A glycine, with no side chain to cover its backbone, lay amid the leucines and aspartates of a largely helical site on the Bacillaceae UPF0178 protein AC622_05295. A 75-residue minibinder was modelled against this site and altered one swap at a time. All structures and binding outcomes described here were computed, and none was measured.

Target: MRDVEIQKKSHLTVYVDADACPVKTEVQQVCEPYDVNIKFVAAYTNTTNRYPDVSWVWVEPGRDSADFYILNHVKSGDIVVTEDLGLAAGCLAKAAYVVTSRGKEIKDSEIDLFLETRHLHANARRSGKYEKGPKKIKMIDKSAFTETMKKILSKIEGF

Starting binder: DFDGFSIEELYEILEFLFSMLRFLGRLLQSPDSGLSPEERRIVQEIFKALYRMYRRARERLEEMEEEEEEEEEQQ

The two are predicted to dock like this:
């Protein structure tokens, strides 16, 4: 009974810029069976009563405050949910995992490929979407996100 | 080559490099950037170079912080 070495698994944190993330519910759901910390980072001007069981981090309003918080606190093995290339680069340099809200894992060895595929046409064709404006998250995107997160969480935790 | 910097200086360097990475990354991700294909390639190469510098500075900072912690424990 004392083989509950669960404490070895409890230091992993999933960071989310909550003001920009369209998959907050999916983060919470996919992480539930894993013993991980979830931190939603948001400007204190955007306080909310939604997601009361998540650990909230309130930062100064401003263009980059959430990104600086995440970069300064992320550790090796943590997970960051972001589309931002600069934050992704910084977090990858700290040996964190980076996942987009559409389920793409950005790896250090693939940063050149990710740079090539960020132009509008490649994104539209790859997603099967023909929309030019802001693209809404679809159920297939949410499923891809959940699947990618499960693969990462299962590998790290040895669950 | 970050051997000559203090821990405080490395933090300042990392902040600067991160700000540049974010600026260039957002430029590359913006549909309205106005970059020609040639300009985009140049910005991508600069981004990659800054990323390599950021990684090296980060590694050096972590080495120095580990050395400082070990010295404190031995005292």
């Amino acid at each position: 009974m004392r083989d509950v070495e669960i404490q070895k698994k409890s230091h992993l944190t999933v960071y989310v810029d909550a003001d920009a993330c369209p998959v907050k519910t999916e983060v919470q759901q996919v992480c539930e069976p894993y013993d991980v910390n979830i931190k939603f980072v948001a400007a204190y001007t955007n306080t909310t009563n939604r997601y009361p069981d998540v650990s909230w981090v309130w930062v100064e309003p401003g263009r980059d405050s959430a990104d600086f918080y995440i970069l300064n606190h992320v550790k090796s093995g943590d997970i960051v949910v972001t589309e931002d290339l600069g934050l992704a680069a910084g977090c990858l340099a700290k040996a964190a995992y980076v996942v987009t809200s559409r389920g793409k894992e950005i790896k250090d060895s693939e940063i050149d490929l990710f740079l090539e595929t960020r132009h509008l046409h490649a994104n539209a064709r790859r997603s099967g979407k023909y929309e030019k404006g802001p693209k809404k998250i679809k159920m297939i995107d949410k499923s891809a996100f959940t699947e990618t997160m499960k693969k990462i969480l299962s590998k790290i935790e040895g669950f | 080559d970050f051997d000559g910097f203090s821990i405080e200086e490395l933090y300042e360097i990392l902040e600067f490099l991160f700000s540049m990475l974010r600026f260039l990354g957002r430029l590359l991700q913006s549909p309205d950037s106005g970059l020609s294909p040639e300009e985009r390639r140049i910005v991508q190469e600069i981004f990659k170079a800054l990323y390599r510098m950021y990684r090296r500075a980060r590694e050096r900072l972590e080495e120095m912080e580990e050395e400082e912690e070990e010295e404190e424990e031995q005292q």

The binder presented two helices, the first toward the target's Asp64, Phe68 and Leu87, near that glycine, Gly86, and the second toward its Ala93, Asp108 and Leu115. The starting design served as the current lead until a variant outscored it.

The first trial changed the binder's Phe47 to Leu, replacing a second-helix ring that rested on the target's Leu85 and Leu115. The swap was predicted to destabilize the complex severely and was dropped. No reliable pose emerged, but leucine may have been too small to span the two target leucines.

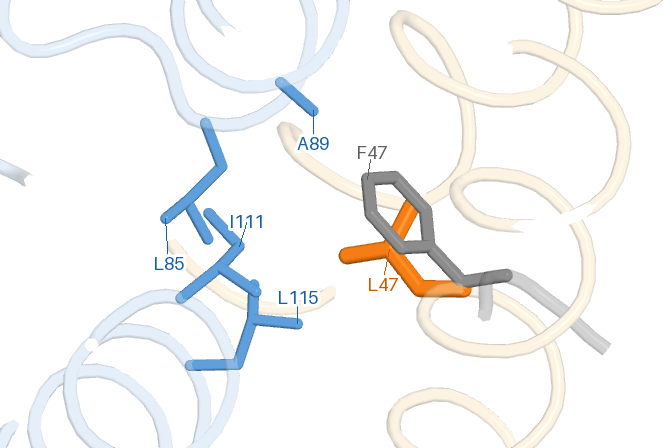
Phe47 to Leu near the target's Leu85 and Leu115, with the old side chain gray, the new one orange and target residues blue. The close-ups each come from a single predicted structure, whose polar contacts are dashed; a bond that most other predictions lack is treated as absent in the text.

One turn along, Tyr51 to Phe altered a residue that touched the target's Ala89, Asp108 and Ile111 and hydrogen-bonded to Asp108. Predicted affinity was about the same, and tyrosine stayed. Phenylalanine lost Asp108 but kept both nonpolar contacts, suggesting that the hydroxyl added little.

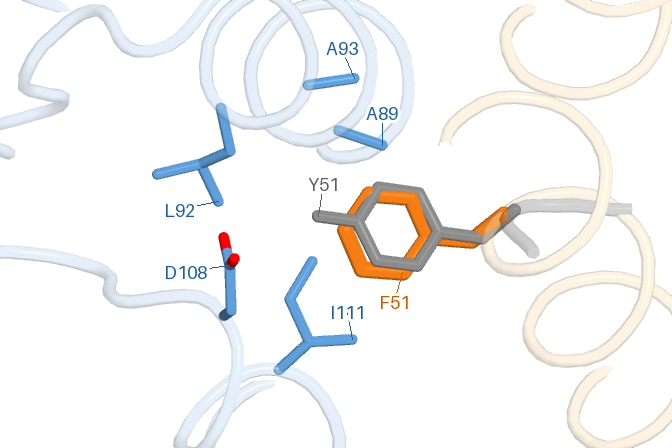
Tyr51 to Phe beside the target's Ala89, Asp108 and Ile111.

The binder's Tyr54, which lay against Gly90 and Ala93 of the target, was next changed to His. This variant scored far below the current lead and could not be placed with confidence. Glycine and alanine leave a shallow, nonpolar surface, which a smaller, more polar ring probably covered poorly.

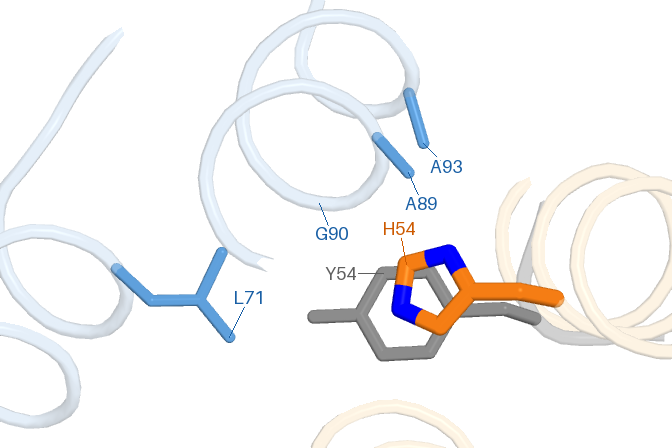
Tyr54 to His near the target's Gly90 and Ala93.

Arg58 to Asp reversed a second-helix charge that sat against the target's Lys94, positive beside positive. The predicted effect was negative, so arginine remained. The model gave no dependable pose; perhaps aspartate was too short to replace arginine's packing, whatever its charge offered.

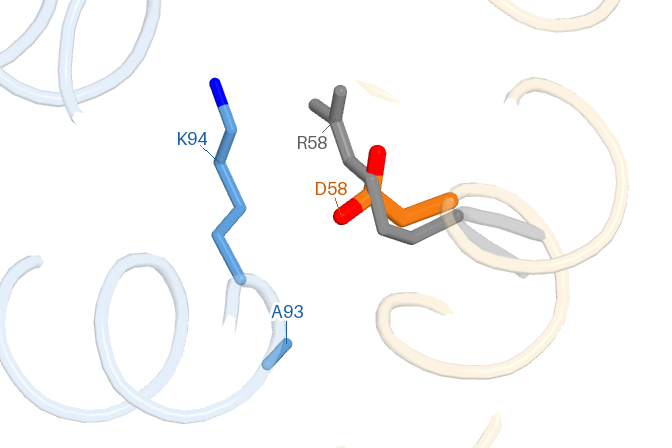
Arg58 to Asp, laid onto the earlier pose, with the target's Ala93 and Lys94.

Arg58 to Glu put a longer acid in place of the same contact with Lys94. It too was predicted to be harmful and was discarded, again without a trustworthy pose. Together, the acids suggested that opposite charge could not make up for lost packing here.

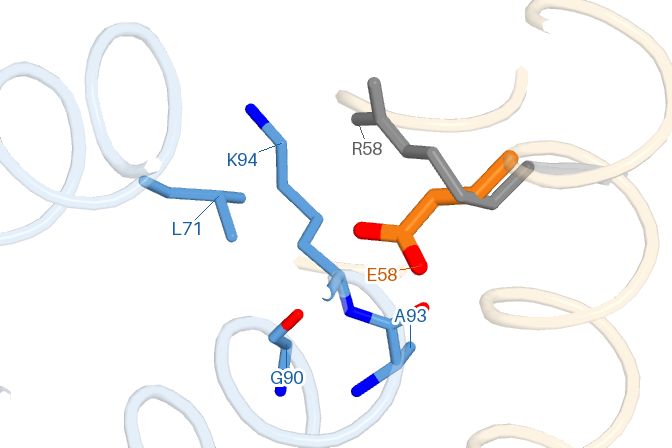
Arg58 to Glu, laid onto the earlier pose, with the target's Ala93 and Lys94.

Tyr51 to Met exchanged the ring on the target's Ala89, Asp108 and Ile111 for a flexible chain. Predicted affinity was lower, and the swap was not kept. The pose was uncertain, but since phenylalanine had been tolerated, a flat, rigid ring seemed to matter more than nonpolar character alone.

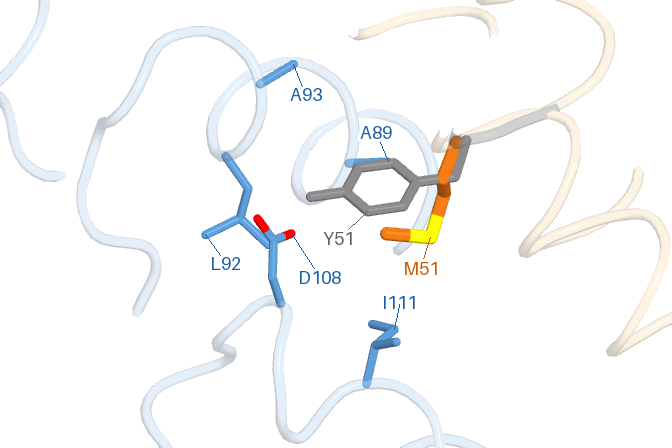
Tyr51 to Met among the target's Ala89, Asp108 and Ile111.

On the binder's first helix, Leu21 to Tyr enlarged a residue that only grazed the target's Gly86 and Ala89. The predicted effect was strongly negative, and leucine stayed. No convincing pose was found. So close to the target's backbone, there may have been no room for a tyrosine.

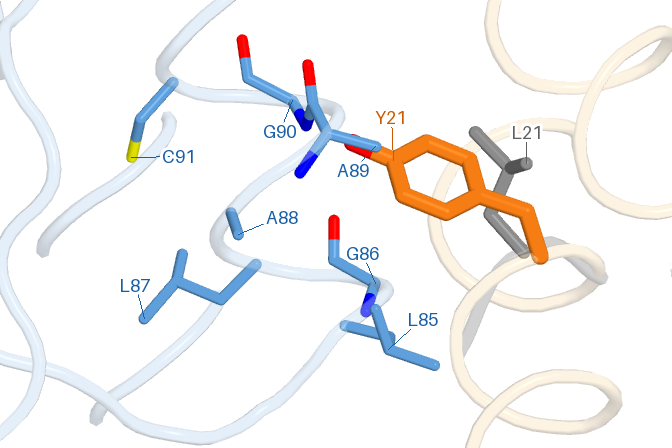
Leu21 to Tyr, laid onto the earlier pose, near the target's Gly86 and Ala89.

Leu28 to Phe concerned another first-helix leucine, this one in slight contact with the target's Leu85 and Leu115. The variant scored far below the current lead and was set aside. Its placement was unreliable, though the ring might have crowded the binder's Phe47, which used the same two leucines.

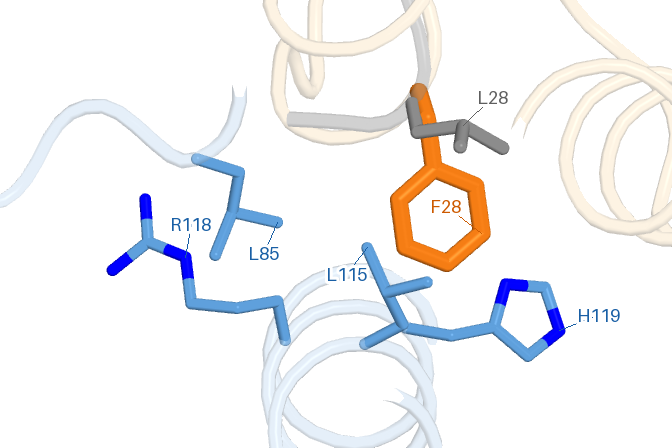
Leu28 to Phe beside the target's Leu85 and Leu115.

Phe18 to Leu shrank a first-helix side chain nestled against the target's Phe68, Leu71 and Leu87. This was predicted to be very harmful, and it was rejected. With no firm pose to inspect, the likeliest explanation was that leucine left this hydrophobic patch underfilled.

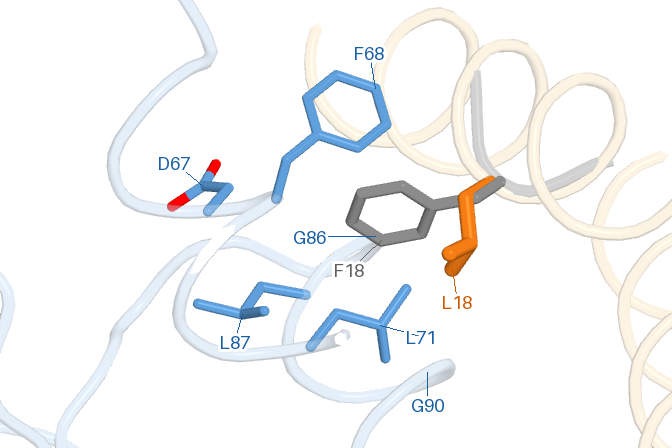
Phe18 to Leu, laid onto the earlier pose, near the target's Phe68, Leu71 and Leu87.

Tyr54 to Phe removed the hydroxyl from the binder's ring over Gly90 and Ala93. The swap was predicted to be harmless but brought no gain, so tyrosine was retained. Phenylalanine kept both contacts and also reached the target's Leu71. Set beside histidine, it implied that a nonpolar six-membered ring was the useful part.

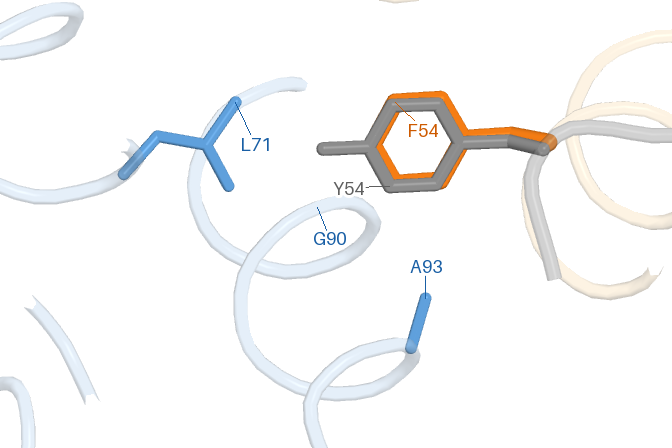
Tyr54 to Phe with the target's Leu71, Gly90 and Ala93.

Phe18 to Trp placed a larger ring system where phenylalanine met the target's Phe68, Leu71 and Leu87. It was predicted to stabilize the complex, and the variant became the current lead. Tryptophan kept those contacts, added Asp67 and Gly86, and hydrogen-bonded to the Gly86 backbone. The indole probably filled the patch better while offering an NH that phenylalanine lacked. Nearby, the binder's Arg22 lost its salt bridge to Asp67 but touched Phe68, and its Arg26 met the target's Arg63.

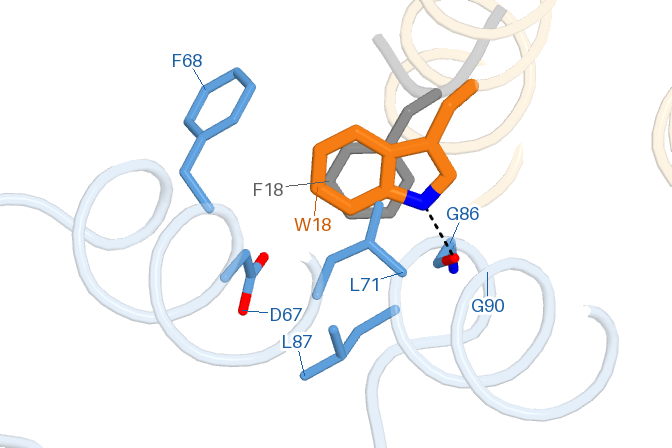
Phe18 to Trp among the target's Asp67, Phe68, Leu71, Gly86 and Leu87.

With Trp18 in place, Arg58 to Tyr replaced a side chain that now touched the target's Ala93 and Lys94. Predicted affinity was higher, and the swap was carried forward. Tyrosine packed on Lys94 alone, while the binder's Phe47 gained Ala89 and its Tyr51 gained Ala93. A neutral ring could plausibly lie along the lysine's hydrocarbon stem, supplying bulk that the acids lacked without arginine's like charge.

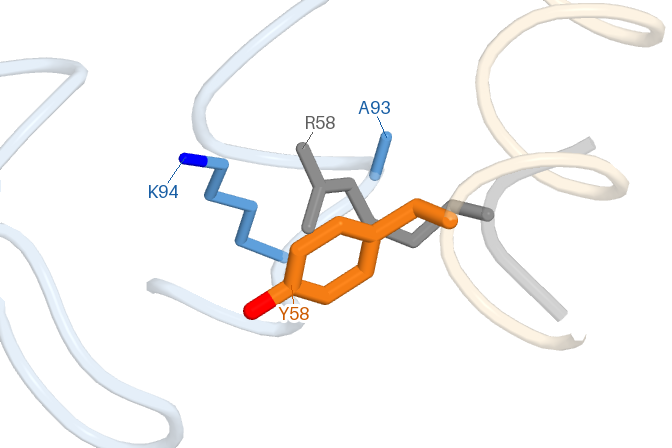
Arg58 to Tyr beside the target's Ala93 and Lys94.

Arg22 to Lys kept the charge of a first-helix residue whose remaining salt bridge was to the target's Asp64. The variant scored above the current lead and took its place. Lysine touched Asp64 and Gly86 and formed salt bridges with Asp64, Asp67 and Asp84. Its compact ammonium group presumably fitted among these acids better than the broad guanidinium had.

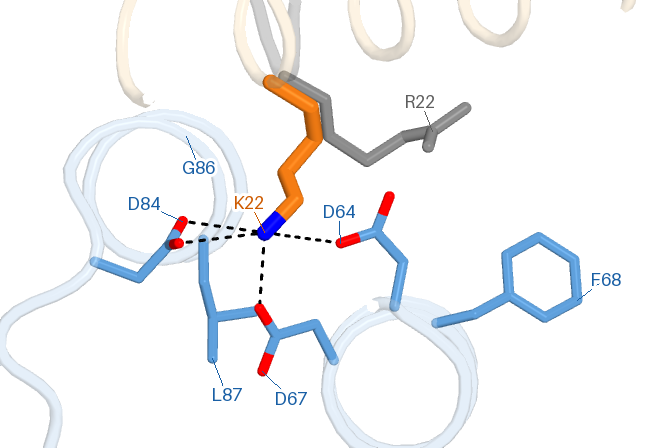
Arg22 to Lys with the target's Asp64, Asp67, Asp84 and Gly86.

In the loop between the binder's helices, Pro31 to Asp changed a residue that just brushed the target's Arg125. The predicted effect was neutral, and proline stayed. Aspartate did form a salt bridge with Arg125, but an ion pair at the rim may have gained little over contact with water.

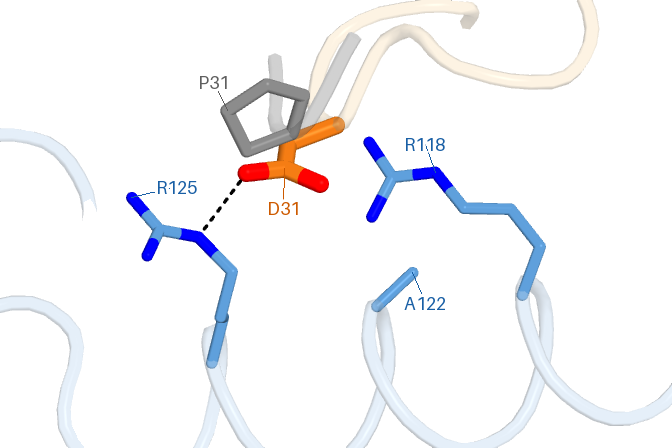
Pro31 to Asp near the target's Arg125.

Arg40 to Tyr came early in the binder's second helix, where arginine leaned on the target's His119. Predicted affinity hardly moved, leaving the current lead as it was. Tyrosine made the same contact, so either side chain apparently served.

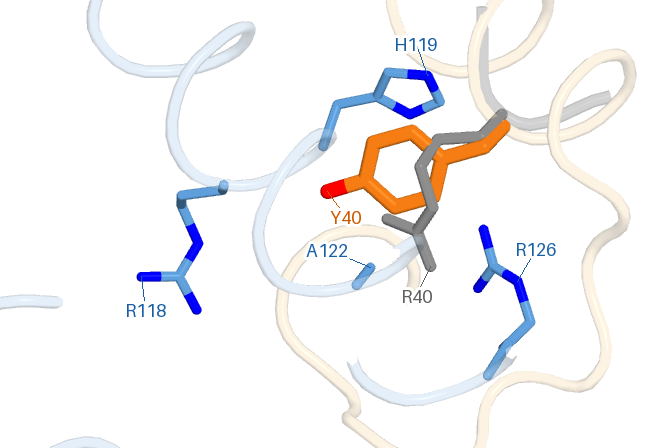
Arg40 to Tyr beside the target's His119.

Tyr51 to Phe was then repeated in the current lead, where tyrosine touched the target's Ala89, Leu92, Ala93, Asp108 and Ile111 and hydrogen-bonded to Asp108. The variant scored level with it and was not adopted. Phenylalanine preserved the packing without the hydrogen bond, and the binder's Leu21 settled against Ala89. Once more the hydroxyl appeared dispensable.

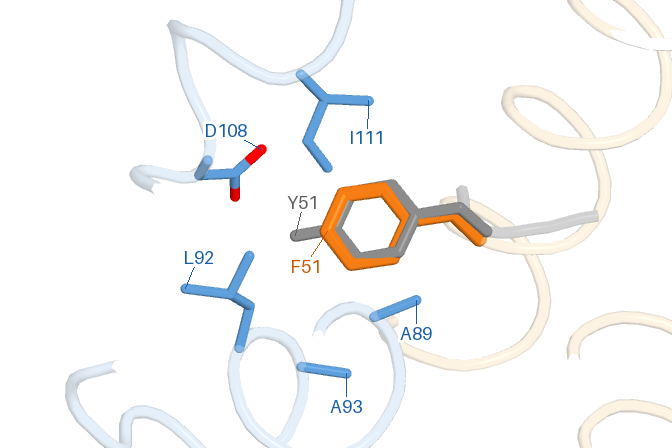
Tyr51 to Phe among the target's Ala89, Leu92, Ala93, Asp108 and Ile111.

The best design combined Phe18 to Trp, Arg58 to Tyr and Arg22 to Lys. Its predicted affinity was far higher than the starting design's, and its interface was modelled with confidence.

Final binder: DFDGFSIEELYEILEFLWSMLKFLGRLLQSPDSGLSPEERRIVQEIFKALYRMYRRAYERLEEMEEEEEEEEEQQ

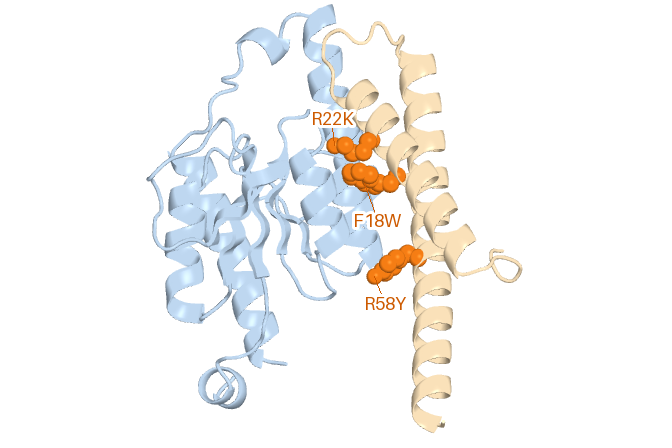
The final complex, with the target pale blue, the binder pale orange and the changed side chains as orange spheres.

For this target, the predictions favored aromatic packing supported by well-placed charge. On the binder's first helix, they preferred Trp18, covering the target's hydrophobic patch and bonding to the Gly86 backbone, and Lys22 among its three aspartates. On the second, they favored Phe47 across the target's leucines, tyrosine or phenylalanine at 51 and 54, and Tyr58 against Lys94. The binder's Arg26, Lys48 and Arg55 paired with Asp64, Asp112 and Asp108, and its Gln29 bonded to the target's backbone, although none of these was varied.

The swaps to avoid, by the same predictions, were leucine at binder positions 18 or 47, methionine at 51, histidine at 54, acids at 58, and bulky rings in place of Leu21 or Leu28. The peripheral swaps at 31 and 40 offered no predicted gain, even when one added a salt bridge.